The site on this target, an ArsR family transcriptional regulator from the Bacillus cereus group, posed a problem of mixed chemistry. Its helices and strands placed aliphatic and aromatic side chains beside polar and positively charged ones, so a binder had to cover nonpolar surface without stranding polar groups. All structures and outcomes described here were computed by a model, and none was verified by measurement.

Target sequence: MSKNFNINLDKYEQSADILSVLGNSTRLYVVHMLINKGPLNVSELWKTMELPQSTVSQHLLKLKMFKLVSWERKANEIYYRVDDPTVIKVIKTLEL

Starting minibinder: NSYSEAAQYIFDLQFMLVDLLMENEKAKEKMKELLKKIKNGELTEEDAESLKNLAKKAGRDPDKFEDEFKNITKEEKIQFAEDLEDVLN

Structure prediction before any mutation:
């Protein structure tokens, strides 16, 4: 039950999650692409990035789990975008 | 040249399912059962109906989902299941 005797790190948890998820070069590339050129559907994304669609889809799914990417339906297509201003600022700071 | 339209349709469903499954523990547990059966090639007609109902709840037309899921390869079905399991576990 060391959990009850540990320091409270709750205020860092969201930021640590953002950094952990962005700490993968392919996911960083996906996020960078969506910030600069989004909203994009998955076809536009994997063709622009020249990555396999399954690779892009897998990383989009992980980004969605951590709420770094959102989607909307437009006609019969799903479009992905990055809305979180903290994520946008982090990416801009990296000067990619 | 391109990822099939069926595969694109089905992989987009993974993204839509996450919202449903994170808010509904019963649906999440049901999906985990179905994903194992997809990987093992053991999906019964009853299981396929359950999957169709989950796709409908996530916002897909169930008849179109059924058609598109039949049109993807076995390898694509396994990848769909593995990706979603990774996220759910």
């Amino acid at each position: 039950m060391s959990k009850n005797f540990n320091i409270n790190l709750d205020k860092y948890e969201q930021s640590a999650d953002i950094l952990s998820v962005l700490g993968n070069s392919t996911r960083l590339y996906v996020v960078h692409m969506l910030i600069n050129k989004g909203p994009l559907n998955v076809s536009e994304l994997w063709k622009t990035m020249e990555l396999p669609q399954s690779t892009v889809s897998q990383h989009l799914l992980k980004l969605k789990m951590f709420k770094l990417v959102s989607w909307e339906r437009k006609a019969n297509e799903i479009y992905y975008r990055v809305d979180d201003p903290t994520v946008i600022k982090v990416i801009k700071t990296l000067e990619l | 040249n391109s990822y099939s339209e069926a595969a694109q349709y089905i992989f987009d469903l993974q993204f839509m399912l996450v919202d449903l499954l994170m808010e509904n523990e019963k649906a999440k547990e049901k999906m985990k059962e179905l994903l194992k059966k997809i990987k093992n090639g053991e999906l019964t007609e009853e299981d396929a109906e359950s999957l169709k109902n989950l796709a409908k709840k996530a916002g897909r037309d169930p008849d179109k989902f059924e058609d598109e899921f039949k049109n993807i390869t076995k390898e694509e079905k396994i990848q769909f299941a593995e990706d979603l399991e990774d996220v759910l576990n």

The 89-residue binder faced the target mainly through helix 1, with additional contacts from helix 5 and a loop. Each mutant was made from the running best, initially the starting design, and compared with it. All substitutions were in the binder.

## Mutant 1

Met16→Leu and Val18→Ala altered helix 1, where Met16 lay against target Trp71 and Ile78, and Val18 against target Lys64 and Met65. With both applied, predicted contact with the target weakened. No reliable pose emerged; either shorter side chain may have left nonpolar surface uncovered.

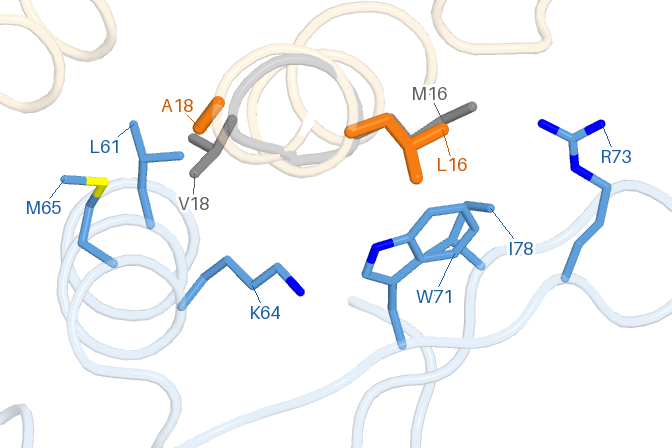
Met16→Leu and Val18→Ala overlaid on the earlier pose near target Trp71 and Met65, with old side chains gray, new ones orange and target residues blue. Dashes in these pictures mark polar contacts in a single prediction; the text counts only contacts that most of the models share.

## Mutant 2

Tyr3→Pro replaced a ring that touched target Gln53. Carrying it, the design was predicted to be a weaker binder than the running best. Its placement was uncertain, perhaps because proline, lacking an amide hydrogen, disturbed the start of helix 1.

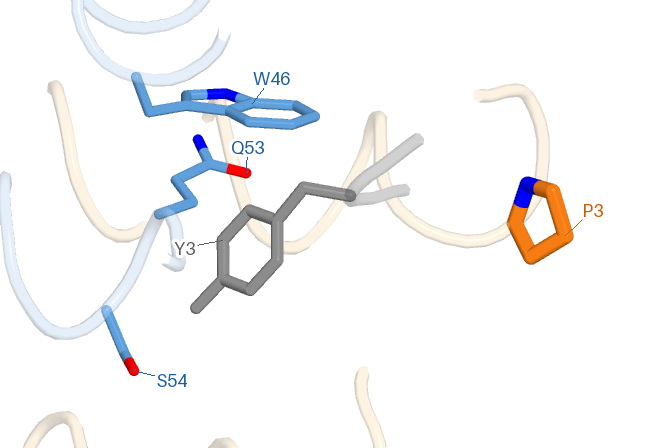
Tyr3→Pro overlaid on the earlier pose, with target Trp46 and Gln53.

## Mutant 3

Phe15→His was paired with Leu84→Ile. Phe15 occupied a patch formed by target Leu60, Leu61, Lys64, Val69, Trp71 and Tyr80, while Leu84, in helix 5, grazed target Leu61. Modelled binding went down, and the complex was poorly defined. A polar imidazole plausibly suited this oily patch less well, although neither substitution was isolated.

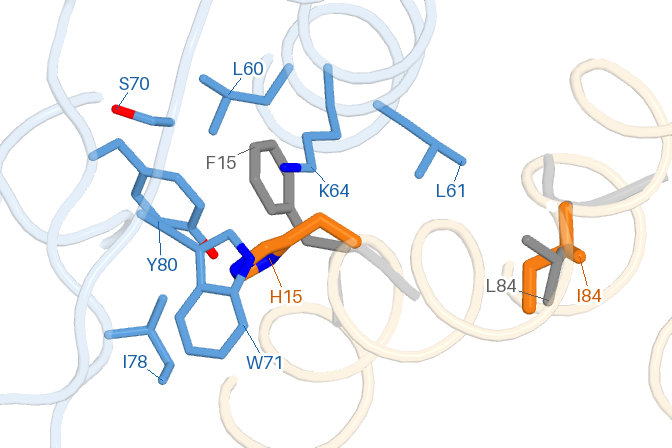
Phe15→His and Leu84→Ile overlaid on the earlier pose, with target Leu60, Leu61 and Trp71.

## Mutant 4

Phe15→Leu alone put a branched aliphatic group in place of the ring at that patch. The interaction was predicted to weaken, and no dependable pose was found. Hydrophobicity was apparently insufficient here, and leucine may have lacked the necessary reach or shape.

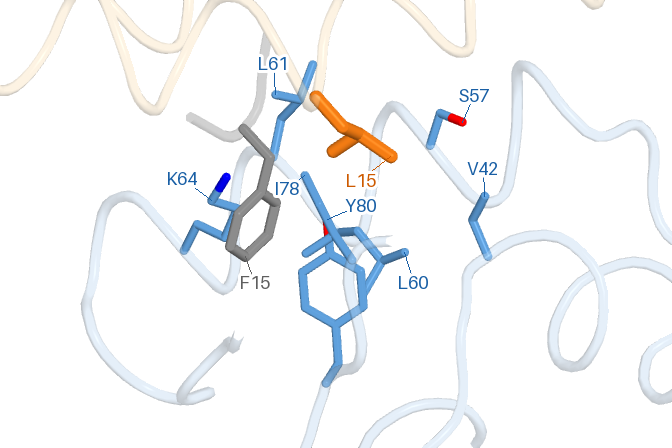
Phe15→Leu with target Leu60, Leu61, Lys64 and Tyr80.

## Mutant 5

Asp19→Asn accompanied Leu84→Phe. Asp19 formed a salt bridge with target Lys64 and a hydrogen bond to target Trp71; Leu84 only brushed target Leu61. This mutant was expected to bind less well than the running best. It could not be placed with confidence. A neutral amide cannot form a salt bridge, a likely cost, though the bulkier Phe84 may have contributed.

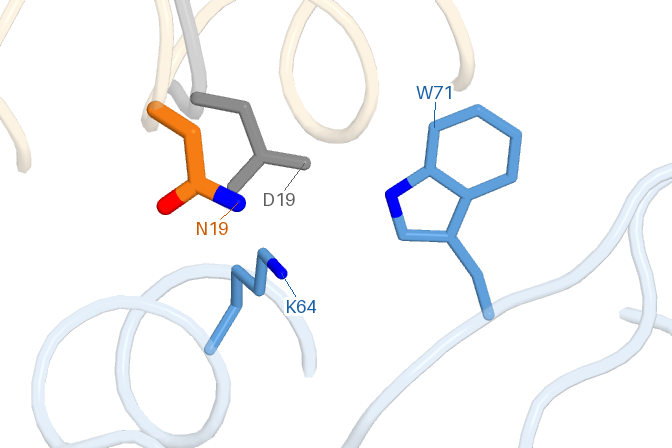
Asp19→Asn overlaid on the earlier pose, with target Lys64 and Trp71.

## Mutant 6

Gln8→Thr and Phe11→Trp changed a residue resting on target Val42 and another that had no persistent target contact. Computed binding fell, leaving no trustworthy pose. Threonine's low helix propensity or the indole's bulk could have been responsible.

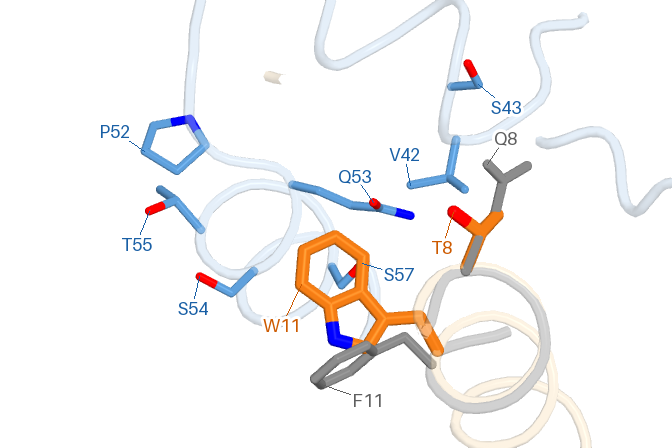
Gln8→Thr and Phe11→Trp overlaid on the earlier pose, with target Val42, Gln53 and Ser57.

## Mutant 7

Gln8→Leu and Gln14→Tyr replaced amides lying against target Val42 and Leu61, respectively. On applying both, the modelled association weakened. The binding geometry was unresolved, so contacts offered no explanation.

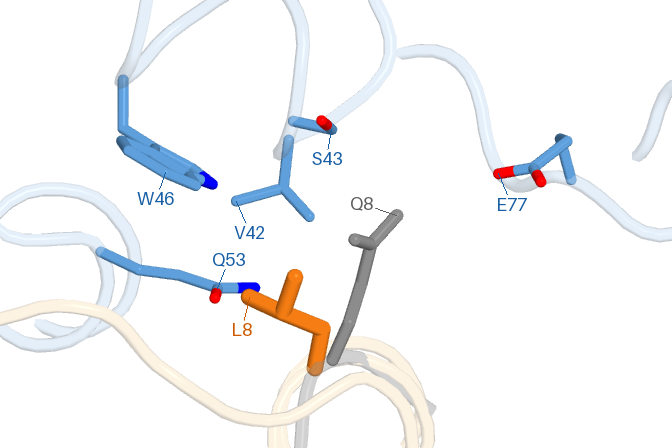
Gln8→Leu overlaid on the earlier pose, with target Val42, Ser43 and Trp46.

## Mutant 8

Tyr3→Ser and Phe15→Leu removed the rings touching target Gln53 and the patch around target Leu60. The result was a weaker predicted binder than the running best, with no settled pose. Phe15→Leu had been unfavorable alone, and the serine evidently did not compensate.

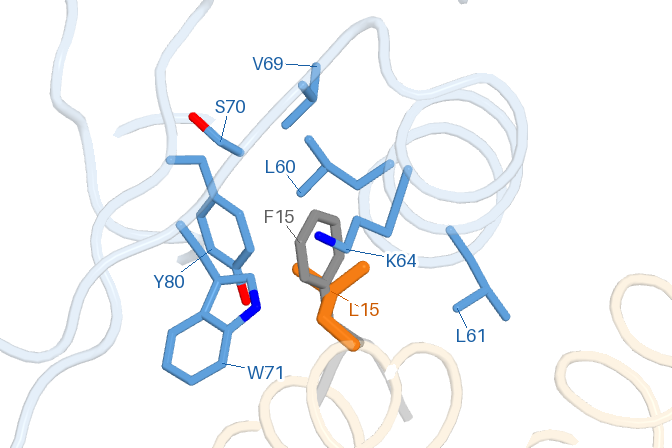
Phe15→Leu overlaid on the earlier pose, with target Leu60, Val69 and Trp71.

## Mutant 9

Val18→Leu and Asp83→Glu lengthened one side chain touching target Lys64 and Met65 and another, in helix 5, touching target Gln58. Predicted binding stayed about level, and the running best was retained. Leu18 additionally reached target Leu61, and Glu83 hydrogen-bonded to target Gln58. However, binder Ser2 and Gln8 lost contact with target Trp46 and Val42, respectively, possibly cancelling those gains.

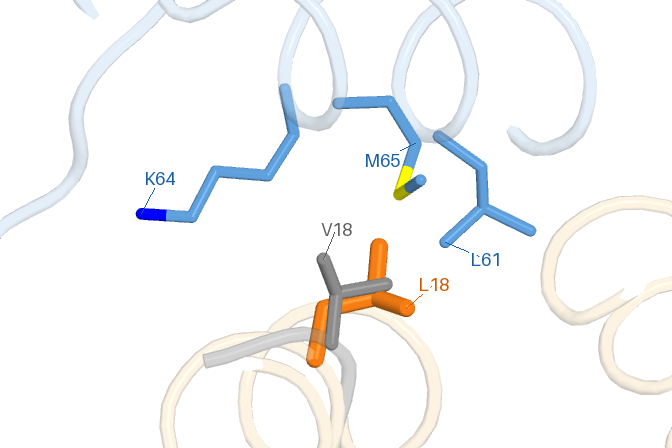
Val18→Leu with target Leu61, Lys64 and Met65.

## Mutant 10

Ser2→Leu was combined with Phe15→Glu, at positions contacting target Trp46 and the patch around target Leu60. Contact with the target was predicted to weaken. No credible pose was obtained. The cost of burying a carboxylate among nonpolar groups was a likely cause, although Leu2 was not tested separately.

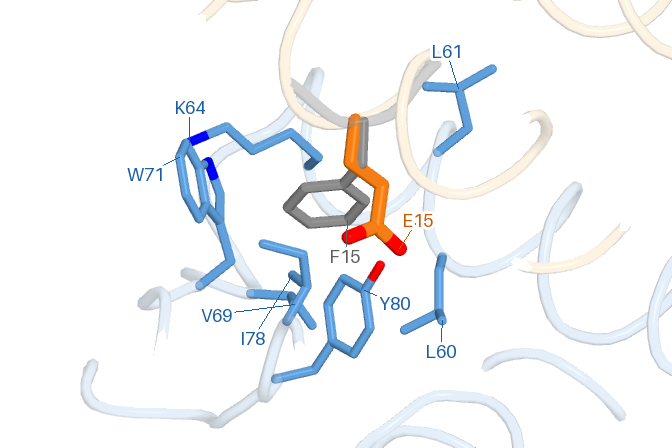
Phe15→Glu overlaid on the earlier pose, with target Leu60, Leu61 and Tyr80.

## Mutant 11

Gln8→Ala and Phe15→Met changed the residues against target Val42 and the patch around target Leu60. Carrying both, the design was predicted to be a far stronger binder, and it became the running best.

Ala8 lay against target Trp46, which binder Ser2 no longer touched, and Met15 contacted target Leu60, Leu61, Lys64 and Tyr80. Binder Phe11, though unchanged, now engaged target Val42, Trp46 and Leu60. A small residue at 8 and a flexible, unbranched one at 15 may have let helix 1 settle and seat this ring, but their contributions could not be separated.

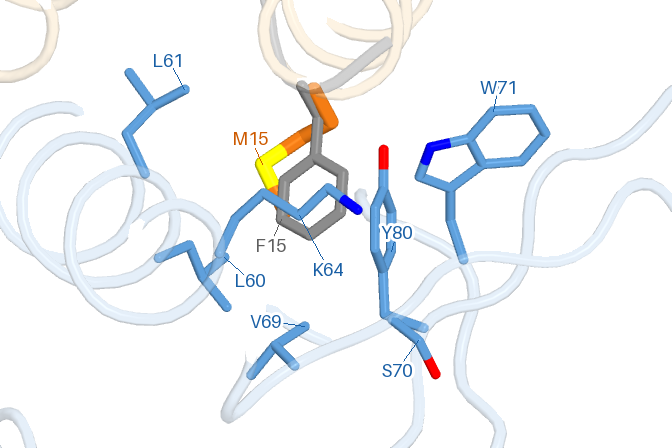
Phe15→Met with target Leu60, Leu61, Lys64 and Tyr80.

## Mutant 12

Phe11→Ser came with Asp12→Leu. Phe11 now sat among target Val42, Trp46, Ser57, Leu60, Leu61 and Tyr80, while Asp12 touched target Ile78 and hydrogen-bonded to target Tyr80. Modelled binding dropped sharply, and the pose became uncertain. Serine could hardly fill the ring's space, nor could leucine keep the hydrogen bond; either loss may have mattered.

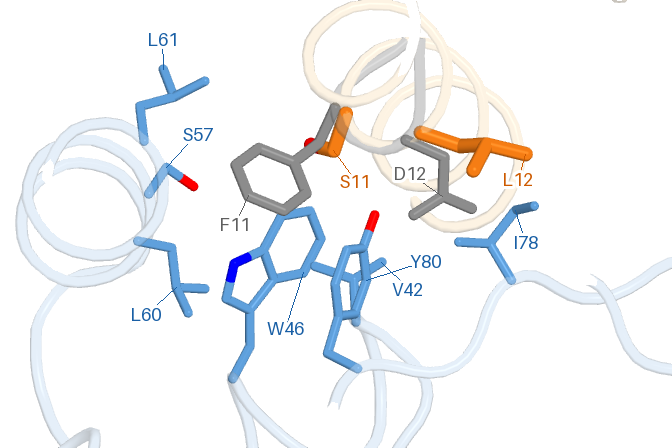
Phe11→Ser and Asp12→Leu overlaid on the earlier pose, with target Trp46, Ile78 and Tyr80.

## Mutant 13

Ala7→Asp replaced a helix 1 methyl group that just skimmed target Trp46 and Gln53. With it applied, predicted contact strengthened, and this mutant became the running best. Asp7 rested against target Trp46, suggesting that the longer side chain closed a gap at a rim exposed enough to tolerate charge.

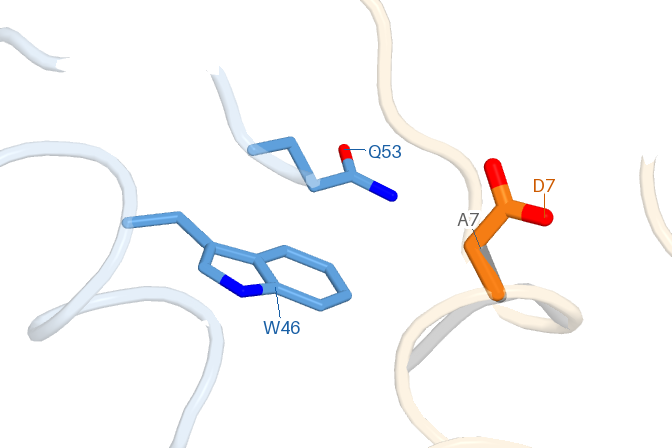
Ala7→Asp with target Trp46 and Gln53.

## Mutant 14

Ala8→Leu and Phe11→Val enlarged the residue against target Trp46 and shrank the one spanning target Val42 to Tyr80. This design was predicted to bind far more weakly than the running best. Leu8 touched target Val42, Ser43 and Trp46, and binder Tyr3 gained a hydrogen bond to the backbone of target Leu51. Val11, however, reached only target Val42 and Trp46, so added contacts at the edge apparently could not offset an underfilled center.

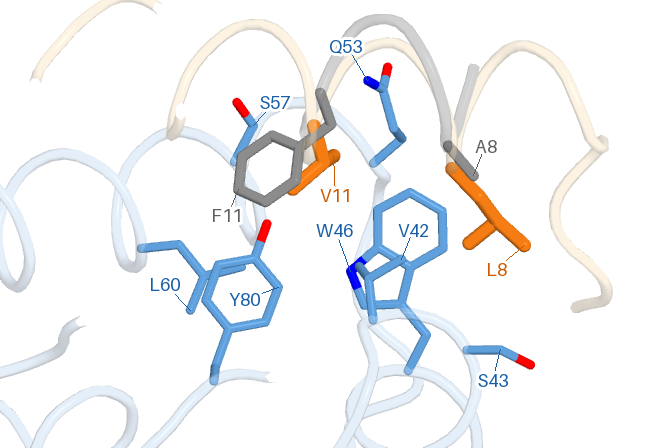
Ala8→Leu and Phe11→Val with target Val42, Trp46, Leu60 and Tyr80.

## Mutant 15

Tyr3→Glu and Met16→Ala affected a ring by then lying on target Ser43 and Trp46, and the side chain covering target Trp71 and Ile78. Computed binding went down steeply, with no well-defined complex. Alanine probably left those two strand residues uncovered, though the added charge may also have been costly.

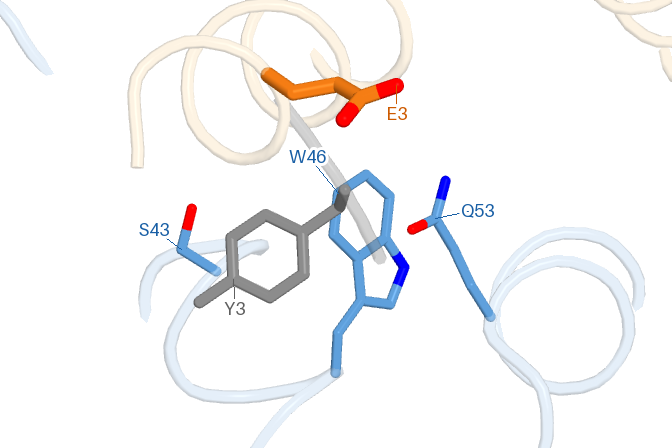
Tyr3→Glu overlaid on the earlier pose, with target Ser43 and Trp46.

## Mutant 16

Tyr3→Gln was joined by Val18→Leu. Tyr3 touched target Ser43 and Trp46, and Val18 at this stage touched only target Lys64. The modelled interaction strengthened, and both substitutions entered the running best.

Gln3 made no lasting contact, whereas Leu18 bridged target Leu61 and Lys64. Elsewhere, binder Asp7 gained a hydrogen bond to target Gln53, while binder Met22 and Val87 reached target Lys67 and Lys62, respectively. Leucine's extra reach may have helped, but mutant 9 had carried it without net gain, so any benefit seemed to depend on context.

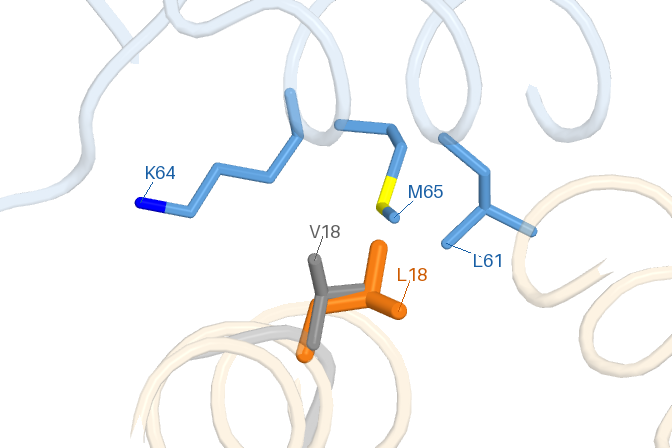
Val18→Leu with target Leu61, Lys64 and Met65.

## Mutant 17

Met22→Glu and Gln79→Val replaced a helix 1 residue lying on target Met65 and Lys67 and a helix 5 residue grazing target Gln58. The mutant was expected to be a much weaker binder than the running best. Glu22 scarcely reached target Met65, Val79 held no stable contact, and binder Phe11 lost target Trp46. Removing nonpolar packing at one end may have loosened the whole helix.

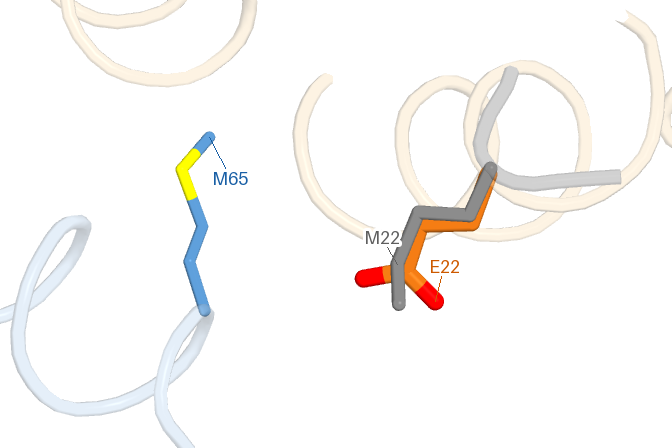
Met22→Glu beside target Met65, with the old binder overlaid on the new pose.

## Mutant 18

Met22→Gln and Lys28→Met changed the same partner of target Met65 and Lys67, along with a helix 2 residue lacking regular target contact. Predicted binding fell markedly, and no reliable placement remained. Together with the glutamate result, this suggested that polarity was unwelcome at 22, although neither substitution there was tested alone.

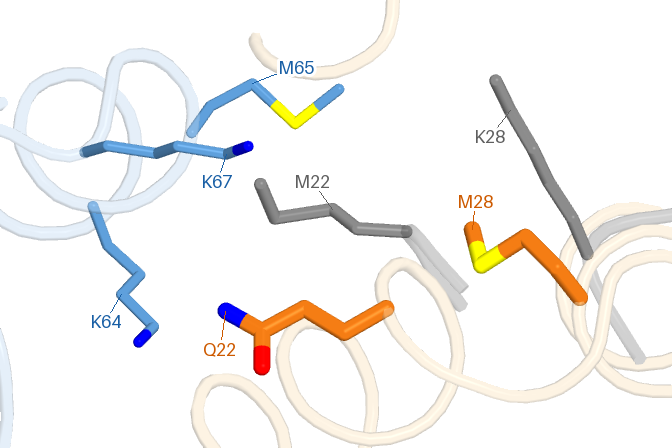
Met22→Gln and Lys28→Met overlaid on the earlier pose, with target Met65 and Lys67.

## Mutant 19

Gln14→Met and Asp19→Thr replaced the amide against target Leu61 and the carboxylate bonded to target Lys64 and Trp71. With both applied, predicted contact weakened greatly, and the pose was indeterminate. As with asparagine, loss of the salt bridge was a plausible cause, though Met14 could not be excluded.

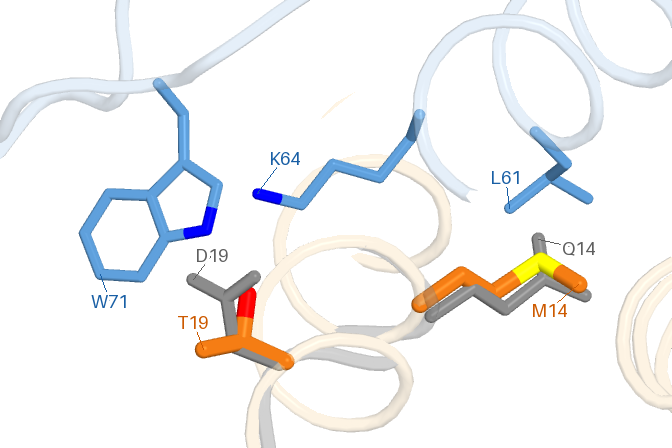
Gln14→Met and Asp19→Thr overlaid on the earlier pose, with target Leu61, Lys64 and Trp71.

## The resulting design

Mutant 16 was the overall best, carrying Tyr3→Gln, Ala7→Asp, Gln8→Ala, Phe15→Met and Val18→Leu. Its interface was modelled with confidence, and its predicted binding far exceeded that of the starting design.

Final sequence: NSQSEADAYIFDLQMMLLDLLMENEKAKEKMKELLKKIKNGELTEEDAESLKNLAKKAGRDPDKFEDEFKNITKEEKIQFAEDLEDVLN

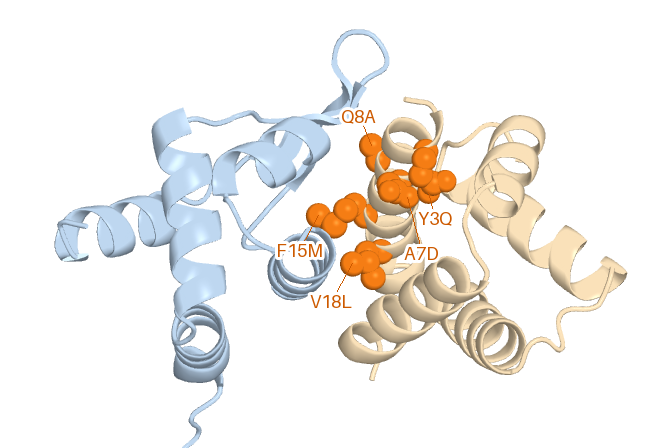
The final complex, with the target pale blue, the binder pale orange and side chains differing from the start shown as orange spheres.

The predictions favored a helix with a well-fitted nonpolar face. Binder Phe11 and Met15 formed its center, supplying an aromatic ring between target Val42, Trp46 and Leu60 and a flexible chain against target Leu60, Leu61 and Tyr80, with a small Ala8 nearby. Binder Met16 covered target Trp71 and Ile78, Leu18 spanned target Leu61 and Lys64, and Met22 lay on target Met65 and Lys67.

Around this face, the favored design placed binder carboxylates next to specific target partners: Asp7 by Trp46 and Gln53, Asp12 by Tyr80, and Asp19 by Lys64 and Trp71. Binder Asp83 and Val87 added contacts from helix 5, while position 3 needed no persistent contact.

The predictions argued against proline at binder position 3 and leucine at 15. Less directly, because the substitutions came in pairs, they disfavored small residues at 11 or 16, polar residues at 15 or 22, and loss of the carboxylates at 12 and 19.